A surface that mixes aliphatic side chains with charged groups, hydroxyls and exposed loop backbone poses a double problem: a binder has to cover the greasy parts without stranding polar groups away from water. The site considered here, on 2-amino-4-hydroxy-6-hydroxymethyldihydropteridine pyrophosphokinase from Betaproteobacteria, is such a surface.

Target sequence: MRPLVPAWISIGANLGGAVSSVLHAIENLKSIADSSLIRASSLYQTQPIDAQGPAYINAAVLLHTHLIAPSLLQILLHQEIQAGRLRPYPNAPRVLDLDLIFFGDAHIQSHDLIVPHPRWSQRAFVMIPLQEIDCPFVDLSMLDSVAHQSIKKIPTQDPKTMSFL

Starting minibinder, 76 residues: MTFEEFQELLAKNIDSEEAYEKFKKEFANYMGESQAAPYFDENGKFKAEELYEDLEKEVGSSPKDLFELIFEKIKK

Here is the predicted structure of the unmutated complex.
């Protein structure tokens, strides 16, 4: 009925075995109804913009989906809740962040959803994984503006990558 | 909301050719052009019943909420 739309999703975790959390999130994204996971980036270790927080593990994925953006967002929020059951105090770091960055050529501004994500172009941990998987909105020249942000690609399939629990 | 109520919402807010052109633009912005295109026939007529039925099946969607947001933008 509706054609497939490319949805670009940013993934981050910094607690409870952050590598395992990101890998499980990628697997769970494969199960989203009326959608197919098309590409997943490498994993990256990043420092938060506020240097006082713990390091993150980040990735990006491309989904092709028949869902409209609000429906996809609800699924992503549900998956974050399932992963984040261990939030023992206010302002505790989240176990998993799933952010919808782009949804085809849609421009959405509502209380619950802003697409494109308002700060996507200010963050290396968003842009570099997206550039790796050929996101058309991220041009190589844009990466100069975030070159000072700490980000390092983690080798895939490395046993050390799988053991960050 | 019923389909009849949805049709009344559309008729109330799309009351001119200018409003219809604005509606098409804002609907395409919200859905994305490729996802919006199937809901217009070859003459550019909006397929209201098809959209209503599709949205009623989707988790986390509401025809009322979506269209109130769109109509808020075209009334300005």
């Amino acid at each position: 009925m509706r054609p497939l739309v490319p949805a670009w999703i940013s993934i981050g975790a910094n607690l409870g075995g952050a590598v395992s959390s990101v890998l499980h999130a990628i697997e769970n994204l494969k199960s989203i109804a009326d959608s197919s996971l098309i590409r997943a980036s490498s994993l990256y270790q990043t420092q938060p913009i506020d240097a006082q927080g713990p390091a993150y593990i980040n990735a990006a994925v491309l989904l092709h989906t028949h869902l409209i953006a609000p429906s996809l967002l609800q699924i992503l929020l549900h998956q974050e809740i399932q992963a984040g059951r261990l939030r023992p105090y206010p302002n505790a770091p989240r176990v998993l962040d799933l952010d919808l960055i782009f949804f085809g050529d849609a421009h959405i501004q509502s209380h619950d959803l802003i697409v494109p994500h308002p700060r996507w172009s200010q963050r290396a941990f968003v842009m570099i994984p997206l550039q790796e998987i050929d996101c058309p909105f991220v041009d190589l020249s844009m990466l100069d503006s975030v070159a000072h942000q700490s980000i390092k690609k983690i080798p895939t399939q490395d046993p050390k990558t799988m053991s960050f629990l | 909301m019923t389909f009849e109520e949805f049709q009344e919402l559309l008729a109330k807010n799309i009351d001119s050719e200018e409003a219809y052109e604005k509606f098409k633009k804002e609907f395409a912005n919200y859905m994305g052009e490729s996802q919006a295109a199937p809901y217009f026939d070859e003459n550019g007529k909006f397929k209201a019943e098809e959209l209503y039925e599709d949205l009623e099946k989707e988790v986390g969607s509401s025809p009322k909420d979506l269209f109130e947001l769109i109509f808020e933008k075209i009334k300005k």

All structures and binding effects here are computed predictions, not experimental findings. Each candidate is built on, and compared with, the best design so far, called the incumbent. Mutations always refer to the binder.

## Candidate 1

p.Glu33Gln + p.Leu69Glu removes a charge from a loop and adds one to helix 4. The starting design has no reliable placement, so the old contacts are unknown. The variant shows improved predicted binding and becomes the incumbent. The backbone of Gln33 hydrogen-bonds to target Asp105, while Glu69 sits near the like-charged target Asp112. Removing an acid near Asp105 may help, but the two mutations cannot be separated.

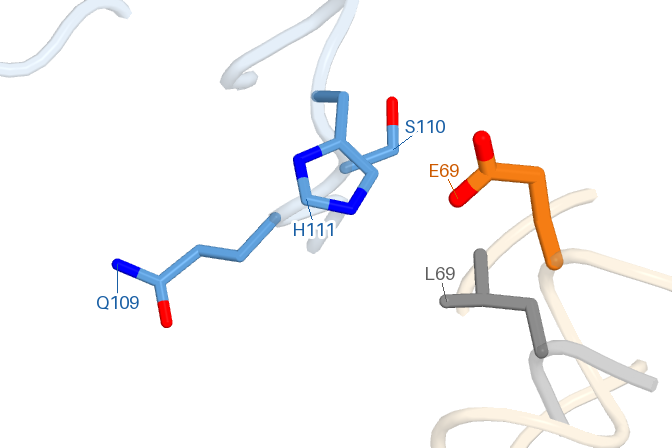
p.Leu69Glu, with the old side chain gray, the new one orange, and target Gln109, Ser110 and His111 blue. Each close-up shows one of several predicted models, with close polar atoms joined by dashes; the description keeps to bonds found in a majority of the models.

## Candidate 2

p.Ala36Pro changes a loop residue with no stable target contact. Put simply, it makes this binder stick more tightly in the model, and it is kept. Pro36 makes no lasting contact either, but the interface shifts. Binder Asn29 engages target Ala106 and His107, and binder Tyr30 forms a backbone-to-backbone hydrogen bond with target Ala69, while binder Gln35 leaves target Arg2, Pro3 and Val5. Proline restricts backbone rotation, so it probably acts by reshaping the loop.

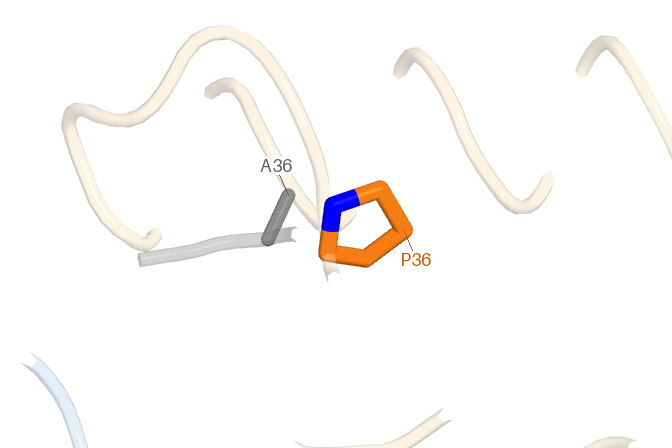
p.Ala36Pro, with no target residue near enough to draw.

## Candidate 3

p.Asp54Glu + p.Glu58Lys alters helix 3. Asp54 only grazes target Arg2. Glu58 forms a salt bridge with that arginine, rests against target Leu67 and Ser71, and hydrogen-bonds to Ser71 and the backbone of target Ile68. The predicted verdict is greatly reduced binding, so the incumbent stays. No dependable complex emerges. A positive charge facing Arg2 is the likelier cause, though the pair does not isolate it.

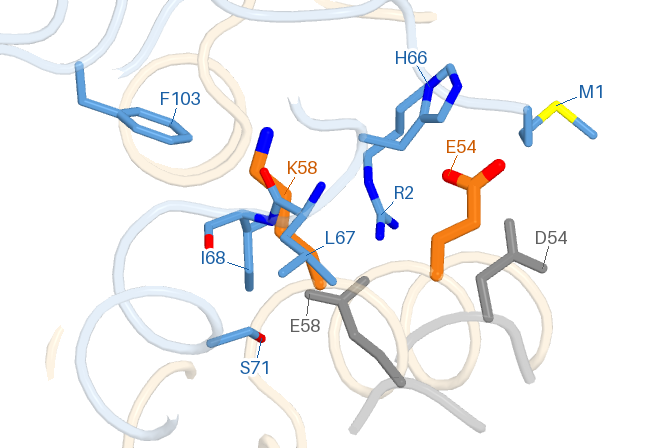
p.Asp54Glu + p.Glu58Lys laid onto the earlier pose, near target Arg2, Leu67, Ile68 and Ser71.

## Candidate 4

p.Tyr39Phe removes the hydroxyl from a loop residue that lies against target Arg2 and hydrogen-bonds to it. The variant shows sharply reduced predicted binding and is dropped. The binder can no longer be placed with confidence. Since the ring is preserved, the hydroxyl's hydrogen bond appears to be what matters.

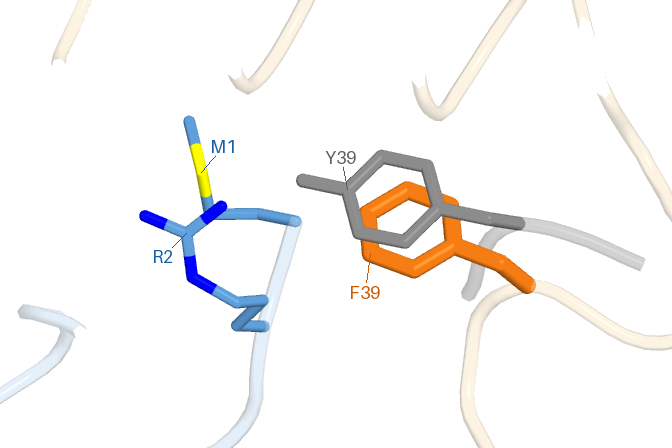
p.Tyr39Phe beside target Met1 and Arg2.

## Candidate 5

p.Ser61Lys + p.Glu69Lys introduces two lysines. Loop residue Ser61 brushes target Ser71, and in this incumbent Glu69 touches and hydrogen-bonds to target Ser110. Put simply, the pair is predicted to make the binder stick far less tightly, and it is discarded. Its position on the target becomes uncertain. The lost Ser110 bond or the added positive charge could be responsible.

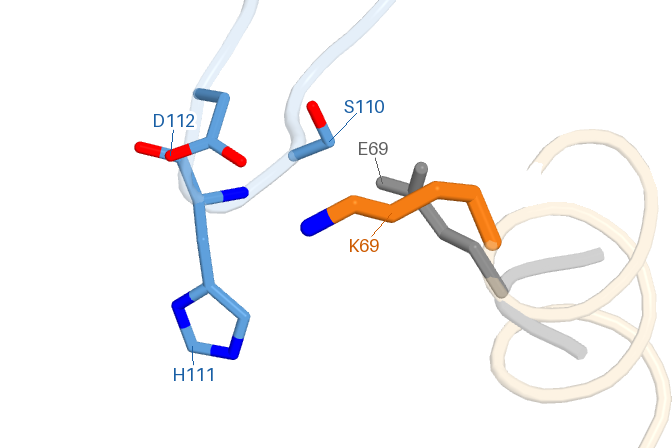
p.Glu69Lys laid onto the earlier pose, with target Ser110, His111 and Asp112.

## Candidate 6

p.Gly60Lys + p.Phe71Leu replaces a loop glycine that skims target Pro70, Ser71 and Gln74, and a helix 4 residue without regular target contact. The computed verdict is reduced binding, and neither is kept. Neither new residue holds onto the target, so contacts explain little. The loop may need glycine's flexibility, or the fold may miss the larger ring.

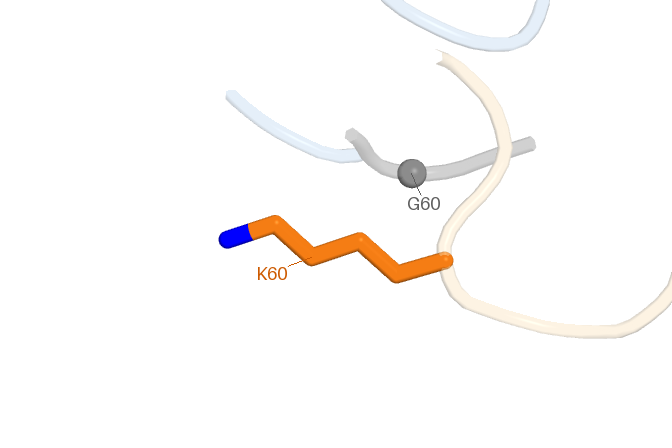
p.Gly60Lys, with the old binder laid onto the new pose and no target residue in drawing range.

## Candidate 7

p.Tyr39Gln + p.Glu58Met changes the two residues that hold target Arg2 by a hydrogen bond and a salt bridge, respectively. The variant shows greatly reduced modelled binding and is set aside. No trustworthy arrangement remains. Glutamine lacks the ring and reach of tyrosine, and methionine has no charge, so both mutations plausibly contribute.

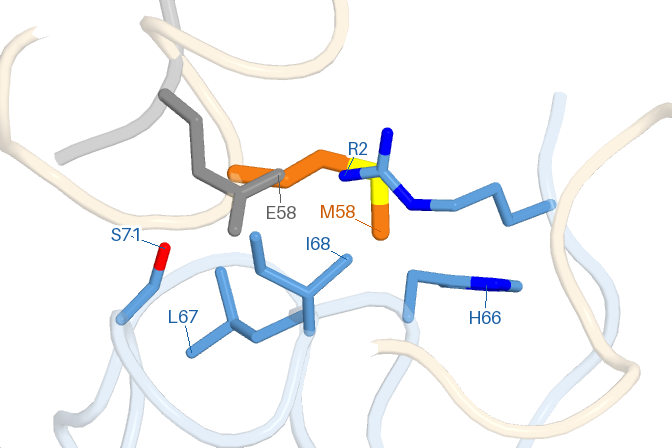
p.Glu58Met laid onto the earlier pose, with target Arg2, Leu67, Ile68 and Ser71.

## Candidate 8

In p.Gln33Pro + p.Asp65Ser, the outgoing Gln33 leans on target Pro3, while Asp65 in helix 4 has no consistent target partner. Put simply, the pair makes the binder stick much less tightly in the prediction, and the incumbent stands. Pro33 lies against target Asp105 and Ala106 instead, and binder Met31 loses target Arg2. Proline may misdirect this part of the loop, although an effect of Ser65 is not excluded.

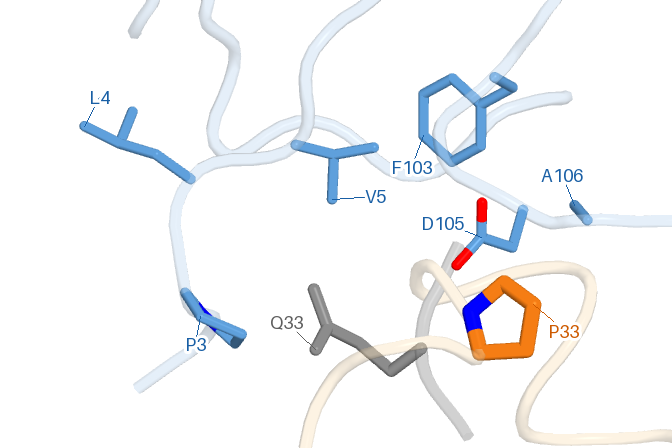
p.Gln33Pro among target Pro3, Val5, Asp105 and Ala106.

## Candidate 9

p.Phe27Ile + p.Val59Leu changes two hydrophobic residues. Phe27 in helix 2 makes no persistent target contact, and Val59 in helix 3 touches target Ile75. The verdict is improved predicted binding, and both carry forward. Leu59 settles against target Pro70 and Ser71. Binder Gln33 gains contact with target Val5 and a hydrogen bond to the Leu4 backbone, and binder Glu69 bonds to the backbone of target His111, while binder Met31 leaves target Ile68. The longer leucine may seat the helix better, but Ile27 could contribute through the fold.

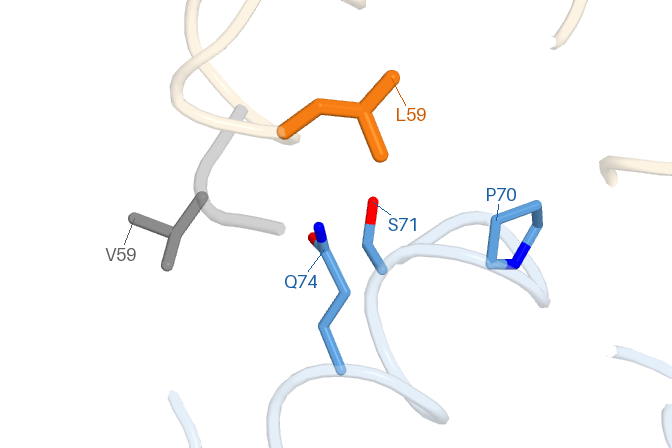
p.Val59Leu, with the old binder laid onto the new pose beside target Pro70, Ser71 and Gln74.

## Candidate 10

p.Gln33Trp + p.Leu59His introduces two aromatic side chains. Gln33 contacts target Pro3, Val5 and the Leu4 backbone, and Leu59 covers target Pro70 and Ser71. The variant shows reduced computed binding and is not retained. Trp33 keeps Pro3 and Val5 but loses the Leu4 hydrogen bond. His59 trades leucine's packing for a bond from its backbone to Ser71. Binder Met31 regains target Ile68, while binder Pro38 and Glu69 lose target Met1 and His111, respectively. Either ring may fit less well than the side chain it replaces.

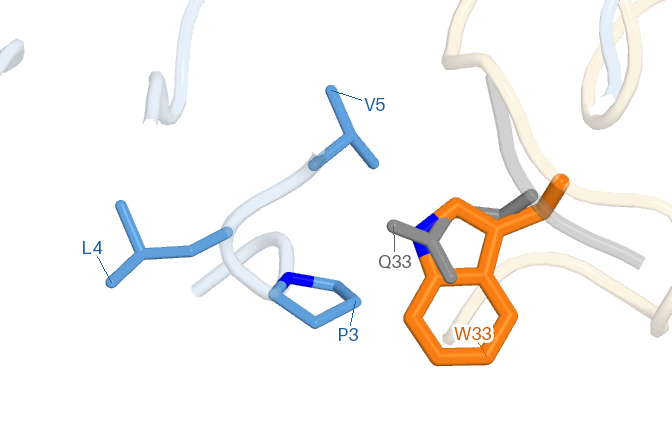
p.Gln33Trp next to target Pro3, Leu4 and Val5.

## Candidate 11

p.Glu58Arg reverses the charge of the residue linking target Arg2, Leu67, Ile68 and Ser71. Put simply, it is expected to make the binder stick far less tightly, and it is dropped. The model finds no convincing placement. This single mutation supports the inference that a cation here repels Arg2 and cannot accept glutamate's hydrogen bonds.

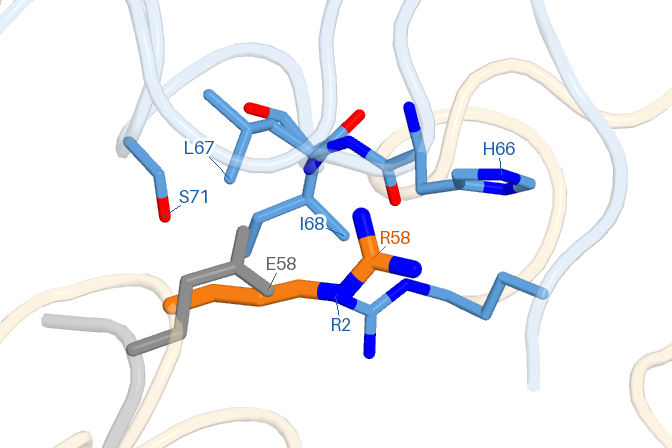
p.Glu58Arg laid onto the earlier pose, with target Arg2, Leu67, Ile68 and Ser71.

## Candidate 12

p.Glu58Asp keeps the charge facing those same target residues but shortens the side chain by one methylene. The modelled verdict is reduced binding, so glutamate stays. Asp58 retains the Arg2 salt bridge and bonds to target Ser71 through its own backbone, but loses the Ile68 bond and the packing against Leu67 and Ser71. Binder Leu59 picks up target Ile68, while binder Gln33 and Pro38 lose target Leu4 and Met1, respectively. The loss is milder than with arginine, suggesting that charge does part of the work and reach supplies more.

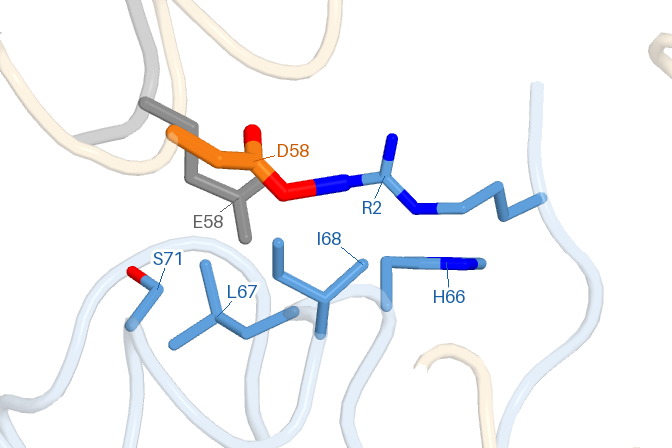
p.Glu58Asp with target Arg2, Leu67, Ile68 and Ser71.

## Candidate 13

p.Tyr39Phe + p.Glu69Arg changes the tyrosine bonded to target Arg2 and the glutamate contacting target Ser110 and the His111 backbone. The variant shows greatly reduced predicted binding and is discarded. Phe39 still touches Arg2, without the hydrogen bond. New salt bridges join binder Arg69 to target Asp112 and binder Asp54 to Arg2, while binder Gln33 and Leu59 lose target Leu4 and Ser71, respectively. The bridges apparently cannot offset the losses. Because Phe39 is costly by itself, the effect of Arg69 remains unresolved.

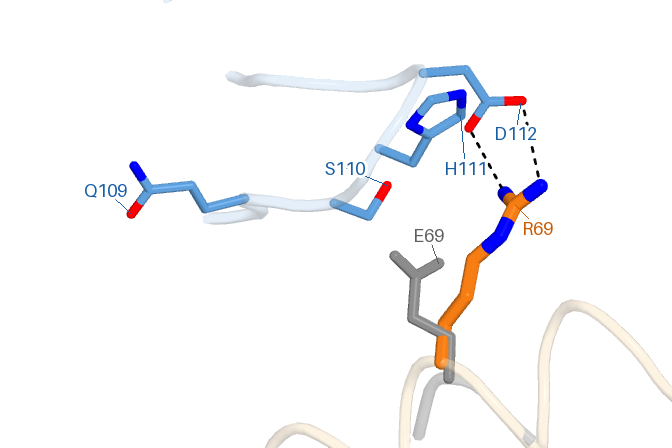
p.Glu69Arg beside target Ser110, His111 and Asp112.

## Candidate 14

p.Gln33Pro + p.Glu69Leu replaces the glutamine lying along target Pro3 to Val5 and the glutamate at target Ser110 and His111. Put simply, the pair makes the modelled binder stick much less tightly, and the incumbent remains. Pro33 only brushes Pro3, and Leu69 scarcely reaches Ser110. Binder Pro38 loses target Met1 and Arg2, and binder Leu59 loses target Ser71, although binder Met31 and Ser34 gain contacts. Neither new side chain can hydrogen-bond, which may loosen both patches.

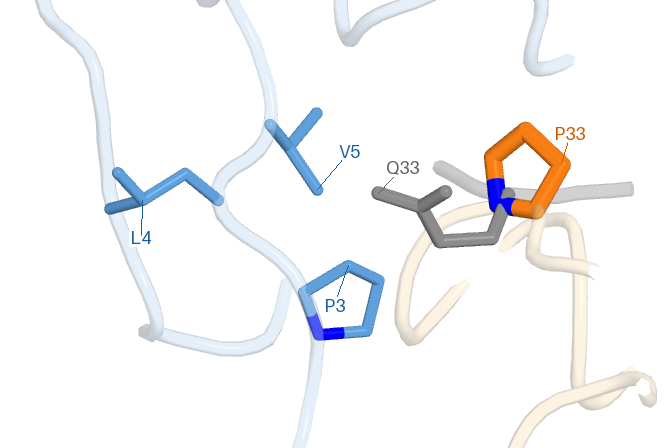
p.Gln33Pro with target Pro3, Leu4 and Val5.

## Candidate 15

p.Glu72Lys + p.Lys73Glu swaps neighboring charges on helix 4. Glu72 has no settled target contact, and Lys73 lightly touches target Ile108 and Gln109. The verdict is improved predicted binding, and the swap is adopted. Neither new residue engages the target steadily, and binder Glu69 loses its bond to target His111. The contacts do not explain the gain, though longer-range electrostatics might.

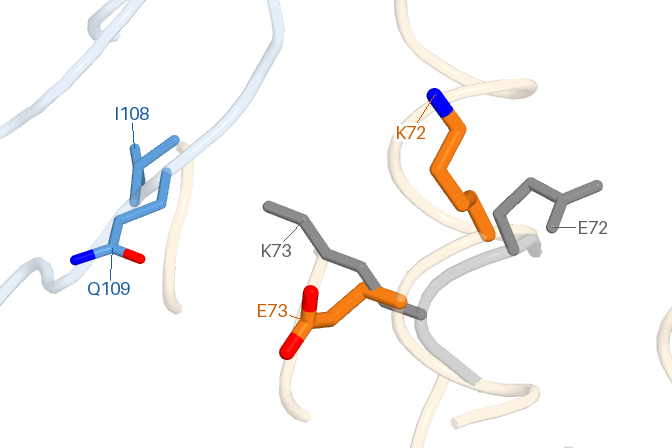
p.Glu72Lys + p.Lys73Glu near target Ile108 and Gln109.

## Candidate 16

p.Asn29Lys + p.Glu58Leu changes a helix 2 residue that hydrogen-bonds to the backbone of target His107, along with the acid paired with target Arg2. The variant shows severely reduced predicted binding and is dropped. No reliable binding geometry is found. Leucine cannot reproduce glutamate's polar interactions, a likely cause given the other results at position 58, but Lys29 may add to the loss.

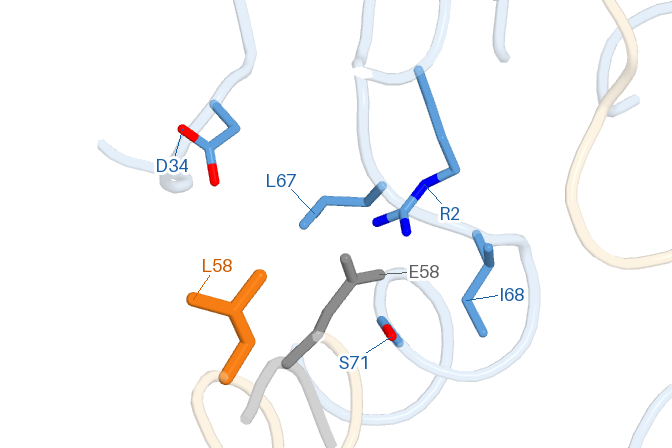
p.Glu58Leu laid onto the earlier pose, with target Arg2, Leu67, Ile68 and Ser71.

## The resulting design

The best design is candidate 15, which differs from the start by p.Phe27Ile + p.Glu33Gln + p.Ala36Pro + p.Val59Leu + p.Leu69Glu + p.Glu72Lys + p.Lys73Glu. Its predicted binding is far better than the starting design's, and its interface is modelled with confidence.

Final sequence: MTFEEFQELLAKNIDSEEAYEKFKKEIANYMGQSQPAPYFDENGKFKAEELYEDLEKELGSSPKDLFEEIFKEIKK

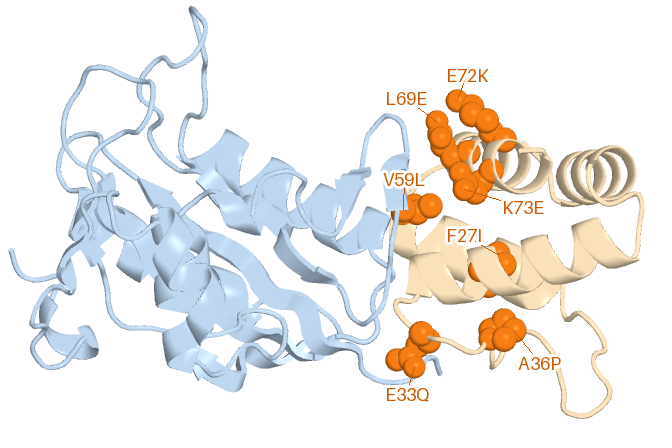
The final complex, target pale blue and binder pale orange, with side chains that differ from the start as orange spheres.

## What this target wants

Above all, the predictions favor holding target Arg2 with binder Glu58 and Tyr39, both supported by single mutations. Position 58 does best with an acid long enough to reach target Ser71 and the Ile68 backbone as well. Position 39 does best with a ring that carries a hydroxyl. Binder Met31 and Pro38 flank the same arginine.

Around this center, the favored design lays binder Tyr30 against target Pro70, Ile108 and Leu113, binder Leu55 against target Ile68, and binder Leu59 against target Pro70 and Ser71. Binder Asn29, Tyr30 and Gly32 hydrogen-bond to the target backbone at His107, Ala69 and Asp105, respectively. The preferences for binder Gln33, Leu59 and Glu69 are less certain because they come from paired mutations. Binder Pro36 and the Lys72/Glu73 pair improve predicted binding without steady target contacts of their own.

The predictions argue against shortening, neutralizing or reversing the acid at binder position 58, and against removing the Tyr39 hydroxyl. More tentatively, they disfavor proline or tryptophan at 33, histidine at 59, and lysine at 60, 61 or 69. They favor preserving the network around target Arg2 over trading any of it for new salt bridges.